The target is a bacterial PadR family transcriptional regulator.

Target sequence: MPKGDFLGEFELFVLLALVHLGEDAYGVTIRQEIERRTDRAVAIGAVYATLARLQDKGLVRHAISEPQPIQGGRARKCFTLTPAGDRALAHTTGMLARMMHGWRPRTQPR

Starting nanobody, numbered sequentially along the chain: QVQLVESGGGSVQAGGSLRLSCAASGYIYDIHSMGWFRQAPGKEREGVAALLTISGKTYYADSVKGRFTVSLDNAKNTVYLQMNSLKPEDTALYYCAAGGSISRPPIEPEDVDYWGQGTQVTVSA

Predicted starting complex, target first:
Amino acid sequence: MPKGDFLGEFELFVLLALVHLGEDAYGVTIRQEIERRTDRAVAIGAVYATLARLQDKGLVRHAISEPQPIQGGRARKCFTLTPAGDRALAHTTGMLARMMHGWRPRTQPR
Amino acid sequence: QVQLVESGGGSVQAGGSLRLSCAASGYIYDIHSMGWFRQAPGKEREGVAALLTISGKTYYADSVKGRFTVSLDNAKNTVYLQMNSLKPEDTALYYCAAGGSISRPPIEPEDVDYWGQGTQVTVSA
């Protein structure tokens, strides 16, 4: 899929975090998921700035979840892939798989 | 360009178990979901179980929940269907299915990009 824009590395990480988190994709959980999987420190502001860019591209959408019985009782914004986001992510991961084919027969855990 | 090859079908008495396998080969880089459908004589092809390859999330038809388990071996590009507590109603031709969506499992035939040839499962009373 040739596009005028491509996904940046952090945009890719945010989209993949949405895939792993499903209905639990909030700004804080997205940050935590990326940190857990990549071992890099992630600023919450970077997550929200990236989500805003992805929303502007039509790749994610948001809704407010029901309030939780927690201090404050405040509803949280959750994020999901759009059909366009699904297609863009599928395309990018396919390209990455092709570039990685034959590069390393296995990955060593760290 | 993708080939899906099923194995593991056969005959079993009610209450028994079978394990189906489906190996994917060829141009597999765009496959992001895999699953199983079945078709009994005189019935339409129906989704049985599916998974999304990146998240690992699984989906099951209500009629098989708790009895069937779908799983994936990424290194072998092989999806499995463990079928326990089999009933005569499970008798059908079982098809491996694969699709390109990361977040939509292949639970309807229109979501499937690649089909296997099918393997027969027969459950006698």

All structures and binding effects here are model predictions, and experiments might tell a different story.

The first mutant changes the nanobody's Asp30 to Gly, Ile54 to Leu, Ser101 to Asp and Arg104 to Glu. Asp30 forms a salt bridge with target Arg98, Ile54 rests against target Leu16 and Val19, Ser101 hydrogen-bonds to target Asp86, and Arg104 grazes that same aspartate. The mutant is a poorer predicted binder than the starting design, which remains the current lead. It cannot be placed reliably on the target. Two new carboxylates near Asp86 may be repelled, although the four substitutions cannot be judged separately.

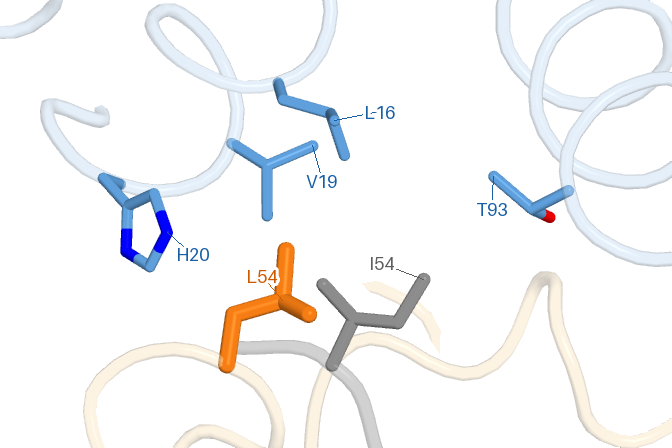
Ile54 to Leu near target Leu16, Val19, His20 and Thr93, with the old side chain gray, the new one orange and target residues blue. Only one of the repeated predictions is pictured each time, with dashes for its possible hydrogen bonds; the text goes by what most predictions agree on, which may be fewer bonds.

Pro106 to Ile alters a CDR3 residue that has no lasting contact with the target. Predicted binding is essentially unchanged, and the substitution is not kept. Ile106 makes no steady contact either. Elsewhere, binder Ile102 gains packing against target Asp86, while binder His32 loses its hydrogen bond to the backbone of target Ala90 and binder Ile54 leaves target Leu16. These shifts may roughly cancel.

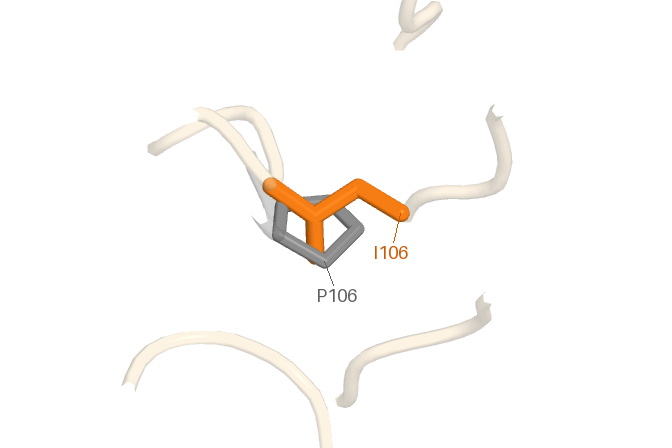
Pro106 to Ile, with no target residue close enough to be drawn.

The next mutant combines Tyr29 to Asn, His32 to Trp, Ile54 to Tyr and Ser103 to Ile. Tyr29 lies against target Ala97, Arg98 and His101, hydrogen-bonding to the histidine. His32 contacts target Ala90, Ile54 covers target Leu16 and Val19, and Ser103 hydrogen-bonds to target Asp86. The modelled interaction gets weaker, and no convincing complex emerges. Loss of the tyrosine ring, loss of the serine hydroxyl or crowding by the larger aromatics could each contribute.

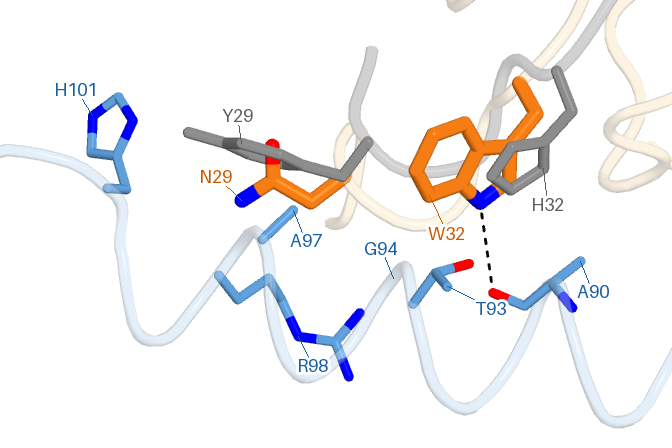
Tyr29 to Asn and His32 to Trp near target Ala90, Thr93, Gly94, Ala97, Arg98 and His101.

Ser101 to Lys, made alone, replaces one of the binder's hydrogen-bonding partners for target Asp86. This is expected to reduce affinity, and the binding mode becomes uncertain. A lysine might seem a natural match for an aspartate, but the site probably needs a short side chain that holds its donor close to the loop backbone.

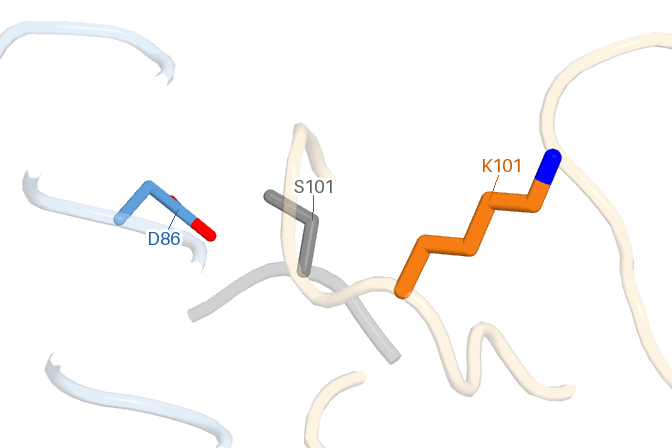
Ser101 to Lys beside target Asp86, with the mutant laid onto the earlier design's pose.

Ser101 to Lys then appears alongside Ile54 to Leu, Ser55 to Asn and Ser103 to Gly. In the current lead, both CDR2 residues touch target Val19, Ile54 also reaches target Leu16, and the two CDR3 serines bond to target Asp86. The result is a poorer predicted binder, with no dependable placement on the target. The lysine is unfavorable by itself, so little can be inferred about its companions.

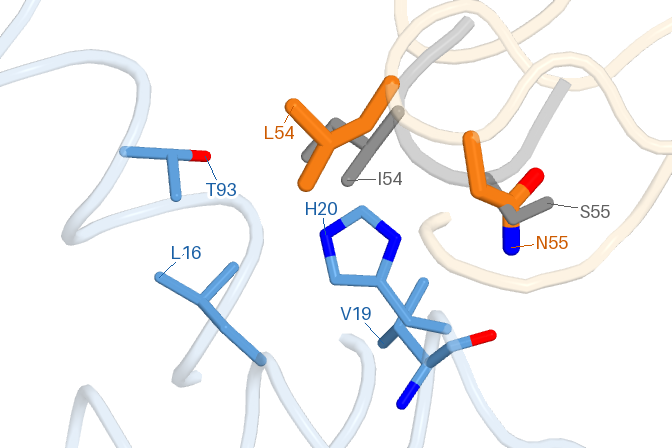
Ile54 to Leu and Ser55 to Asn near target Leu16, Val19, His20 and Thr93, laid onto the earlier design's pose.

Another mutant carries Asp30 to Phe, Ser55 to Thr, Arg104 to Lys and Ile107 to Thr. Asp30 pairs with target Arg98, Ser55 touches target Val19, Arg104 only brushes target Asp86, and Ile107 has no steady partner. The modelled interaction gets stronger, and this mutant becomes the current lead.

Phe30 gives up the salt bridge and lies on target His91, Gly94 and Met95, where the glycine leaves room for a ring against the helix. Thr55 reaches target His20 as well as Val19, while Lys104 and Thr107 stay peripheral. Binder His32 gains packing on target Thr93 and binder Ile102 on target Asp86, although Ile102 loses target Val19 and binder Ile54 loses both Leu16 and Val19. Better packing along the helix may explain the gain, but no single substitution can be credited.

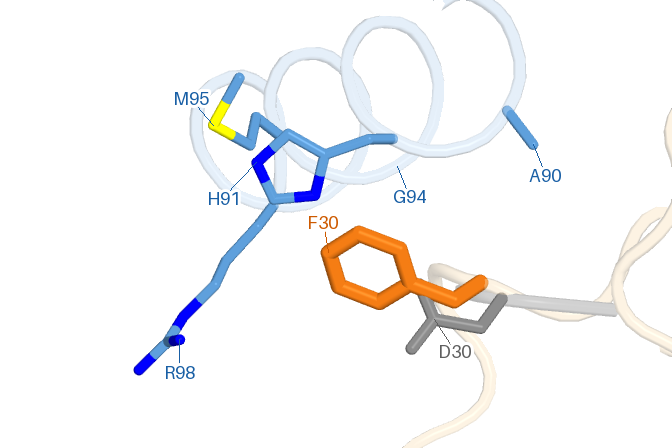
Asp30 to Phe near target Ala90, His91, Gly94, Met95 and Arg98.

Thr53 to Ser removes a methyl group from a CDR2 residue that does not consistently touch the target. Predicted affinity stays about level, and the current lead is retained. Ser53 also lacks a stable contact, and binder Ile102 merely trades packing on target Asp86 for packing on target Val19. The methyl group seems to matter little.

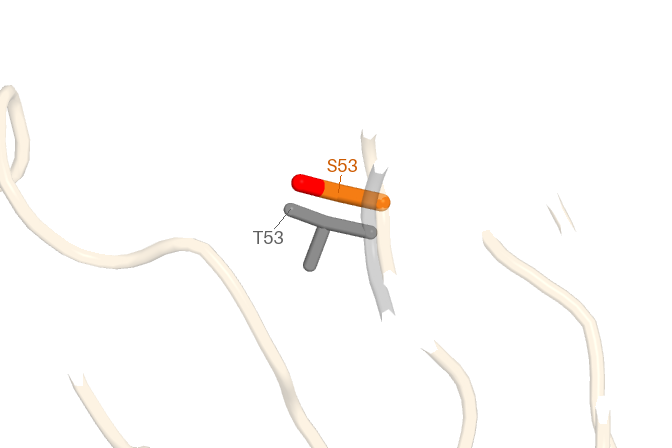
Thr53 to Ser, with no target residue near enough to be shown.

Thr53 to Ser is next joined by His32 to Phe, Gly100 to Lys and Glu108 to Arg. His32 sits against target Ala90 and Thr93 and hydrogen-bonds to both, Gly100 skims Ala90, and Thr53 and Glu108 have no steady contacts. Together the substitutions are expected to enhance affinity, and all four pass into the current lead.

Phe32 keeps the packing on Ala90 and Thr93 without the hydrogen bonds, which suggests that a nonpolar ring suits the methyl groups of this patch. Lys100 still hardly touches the target, and Ser53 and Arg108 find no regular partner. The added positive charge could also act at a distance, so the source of the gain remains open.

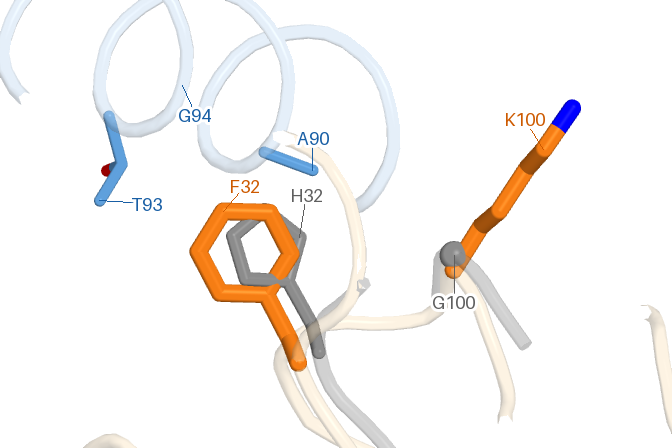
His32 to Phe and Gly100 to Lys near target Ala90, Thr93 and Gly94.

Pro106 to Ile is tried again in this background, where the proline still has no persistent target contact. This time the mutant is a better predicted binder, and it becomes the current lead. Ile106 forms no stable contact itself, but binder Ile54 regains its packing on target Val19. Removing the proline's backbone constraint may let the loops settle differently, a benefit that apparently depends on the intervening substitutions.

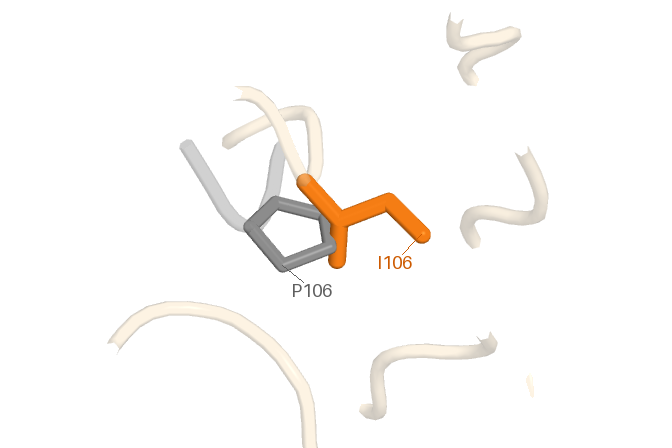
Pro106 to Ile, with no target residue within drawing range.

The following mutant brings together Phe30 to His, Phe32 to Leu, Lys57 to Arg and Ile102 to Tyr. The phenylalanines cover the target helix between Ala90 and Met95, and Lys57 lightly touches target His20. Ile102 nestles among target Asp86, Leu89, Ala90 and Thr93, with its backbone bonded to Asp86. The modelled interaction gets much weaker, leaving no trustworthy pose. Tyrosine may be too large for the space that Ile102 fills, though the other substitutions could share responsibility.

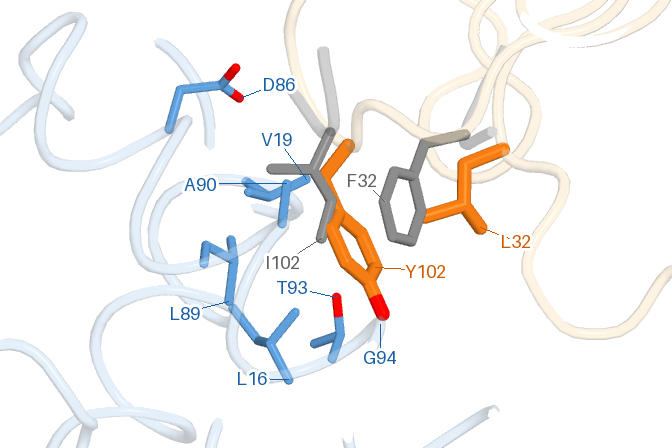
Ile102 to Tyr and Phe32 to Leu near target Leu16, Val19, Asp86, Leu89, Ala90 and Thr93.

Phe30 to Asp restores the starting residue in place of the ring that lies on target His91, Gly94 and Met95. Predicted binding hardly moves, and the current lead keeps its phenylalanine. Asp30 makes no steady contact, not even its former salt bridge to target Arg98. Neither interaction therefore seems essential here, which cautions against attributing the earlier gain to Phe30.

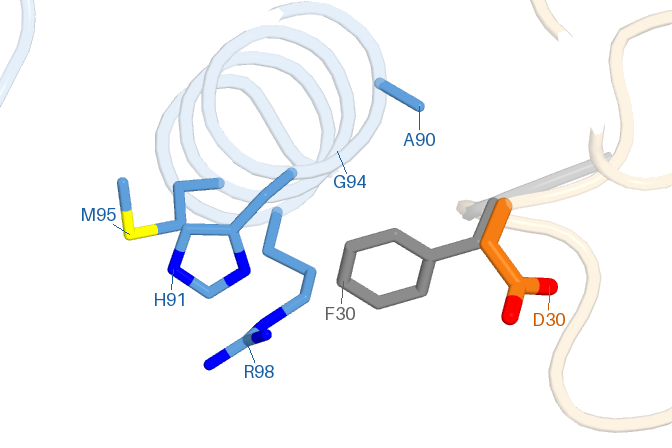
Phe30 to Asp near target Ala90, His91, Gly94, Met95 and Arg98.

Tyr27 to Leu, Tyr29 to Phe, Ser101 to Asp and Ile102 to Thr are made together. Tyr27 packs against and hydrogen-bonds to target Arg98, while Tyr29 spans target Gly94, Ala97, Arg98 and His101 and bonds to the histidine. Ser101 and Ile102 engage target Asp86 and the adjoining helix surface. This is a far poorer predicted binder, for which no reliable complex is found. Plausible causes include the missing tyrosine hydroxyls, a negative charge facing Asp86 and reduced hydrophobic bulk at binder position 102.

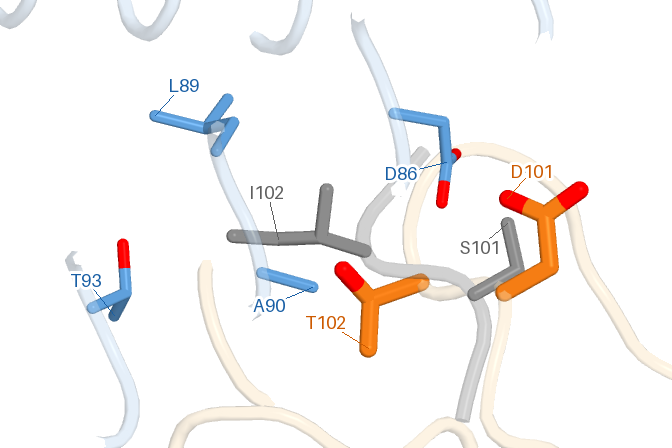
Ile102 to Thr and Ser101 to Asp near target Asp86, Leu89, Ala90 and Thr93, laid onto the earlier design's pose.

Thr55 to Arg replaces a small CDR2 residue resting on target Val19. The substitution is expected to reduce affinity sharply, and the nanobody no longer has a well-defined position. A long, charged side chain is probably hard to accommodate against this nonpolar contact, where serine and threonine both fit.

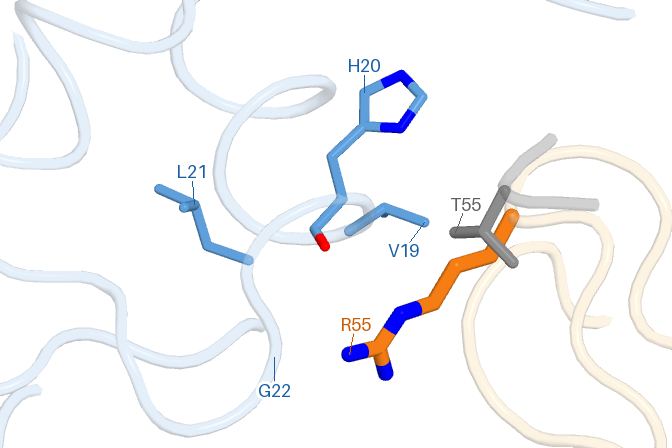
Thr55 to Arg near target Val19, His20, Leu21 and Gly22.

A further mutant combines Ile54 to Tyr, Thr55 to Phe, Ser101 to Asn and Ser103 to Ala. Ile54, Thr55 and Ser103 all touch target Val19, and both serines hydrogen-bond to target Asp86. The modelled interaction becomes considerably weaker, with no credible binding arrangement. Two aromatic rings may overfill the space around Val19 while Asp86 loses its hydroxyl partners, and these effects cannot be separated.

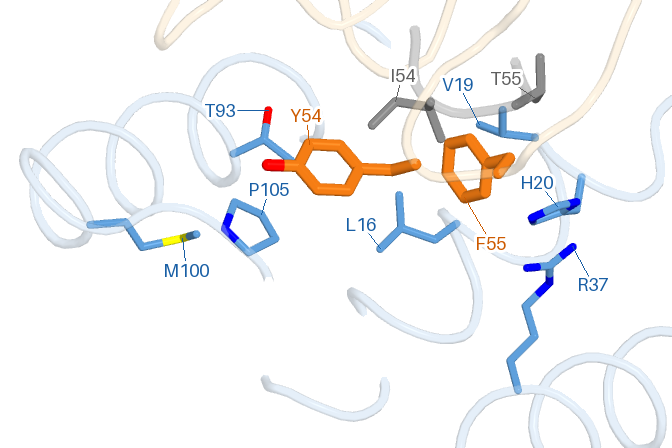
Thr55 to Phe and Ile54 to Tyr near target Leu16, Val19, His20, Arg37 and Thr93.

Lys57 to Ile changes a CDR2 residue that makes only glancing contact with target His20. The mutant is a much poorer predicted binder. Ile57 has no steady target contact, and so small a change in contacts does not explain so large an effect. The lysine's charge or its influence on loop shape might be involved.

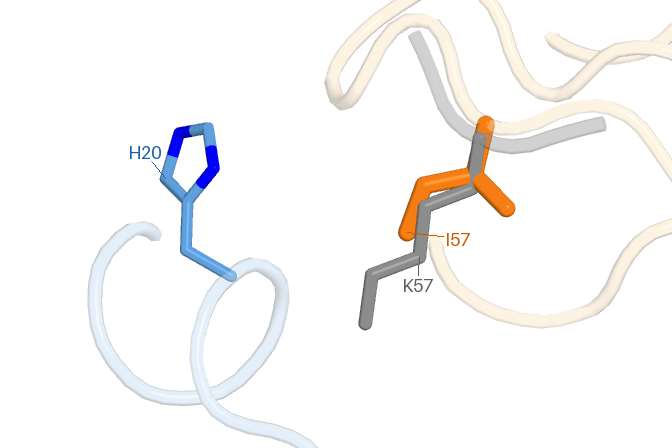
Lys57 to Ile beside target His20.

Ser103 to Glu affects a residue that touches target Val19 and hydrogen-bonds to target Asp86 through both backbone and side chain. A large drop in affinity is predicted, and the pose can no longer be assigned with confidence. Glutamate probably disrupts this site by replacing a compact donor with a longer carboxylate that repels the aspartate.

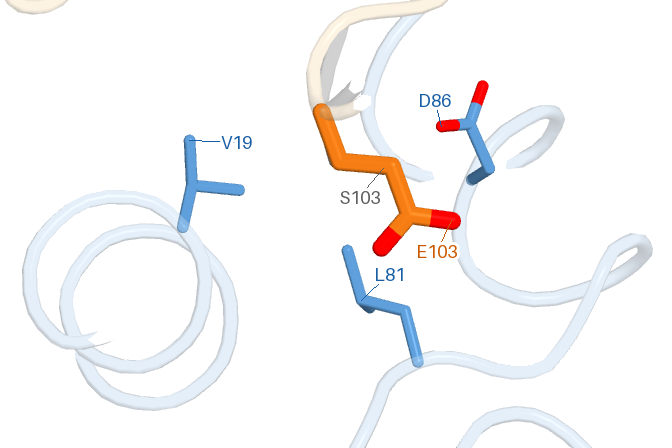
Ser103 to Glu near target Val19, Leu81 and Asp86, laid onto the earlier design's pose.

Thr55 to Tyr again alters the binder's contact with target Val19. The modelled interaction gets far weaker, and no dependable complex forms. Since uncharged tyrosine fares as poorly as arginine, size is the likelier constraint. That reading also fits the mutants containing asparagine or phenylalanine here, although those carry other substitutions.

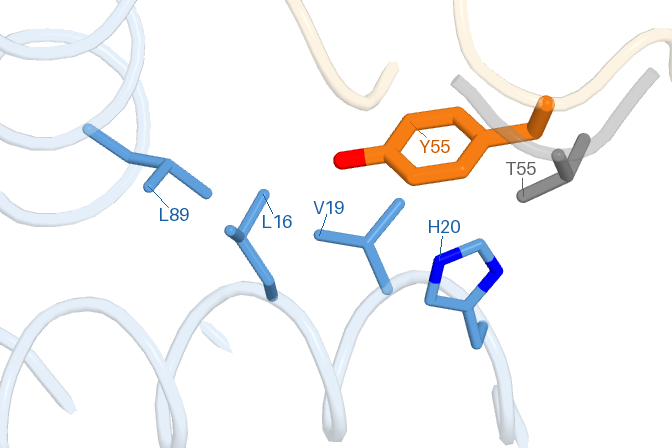
Thr55 to Tyr near target Leu16, Val19, His20 and Leu89.

The best design overall is thus the current lead, which carries Asp30 to Phe, His32 to Phe, Thr53 to Ser, Ser55 to Thr, Gly100 to Lys, Arg104 to Lys, Pro106 to Ile, Ile107 to Thr and Glu108 to Arg. It is a far better predicted binder than the starting nanobody, although its modelled interface is only moderately certain.

Final sequence: QVQLVESGGGSVQAGGSLRLSCAASGYIYFIFSMGWFRQAPGKEREGVAALLSITGKTYYADSVKGRFTVSLDNAKNTVYLQMNSLKPEDTALYYCAAGKSISKPITRPEDVDYWGQGTQVTVSA

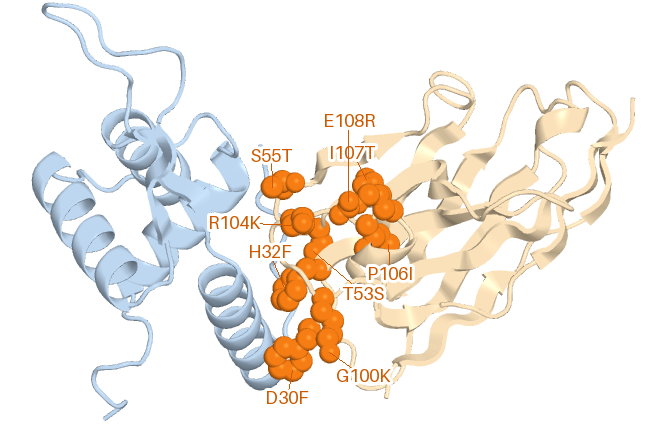
The whole final complex, with the target pale blue, the binder pale orange and side chains that differ from the start as orange spheres.

The predictions favor a binder that meets target Asp86 with small hydroxyl side chains at positions 101 and 103, with an isoleucine between them packing on target Leu89, Ala90 and Thr93. Further along that helix, binder Phe32 covers target Ala90 and Thr93, and binder Tyr27 and Tyr29 supply rings and hydrogen bonds for target Arg98 and His101, although none of these aromatics, nor Ile102, is tested alone. Binder position 30 accepts either phenylalanine or aspartate. Against target Val19, the preferred arrangement is isoleucine at binder position 54 and a small residue such as threonine at 55. At the margins of the interface, binder Lys57 is worth preserving, and Ile106 helps in the improved background. The substitutions to avoid are long or acidic side chains facing target Asp86, even a lysine of complementary charge at binder position 101, and bulky ones at binder position 55.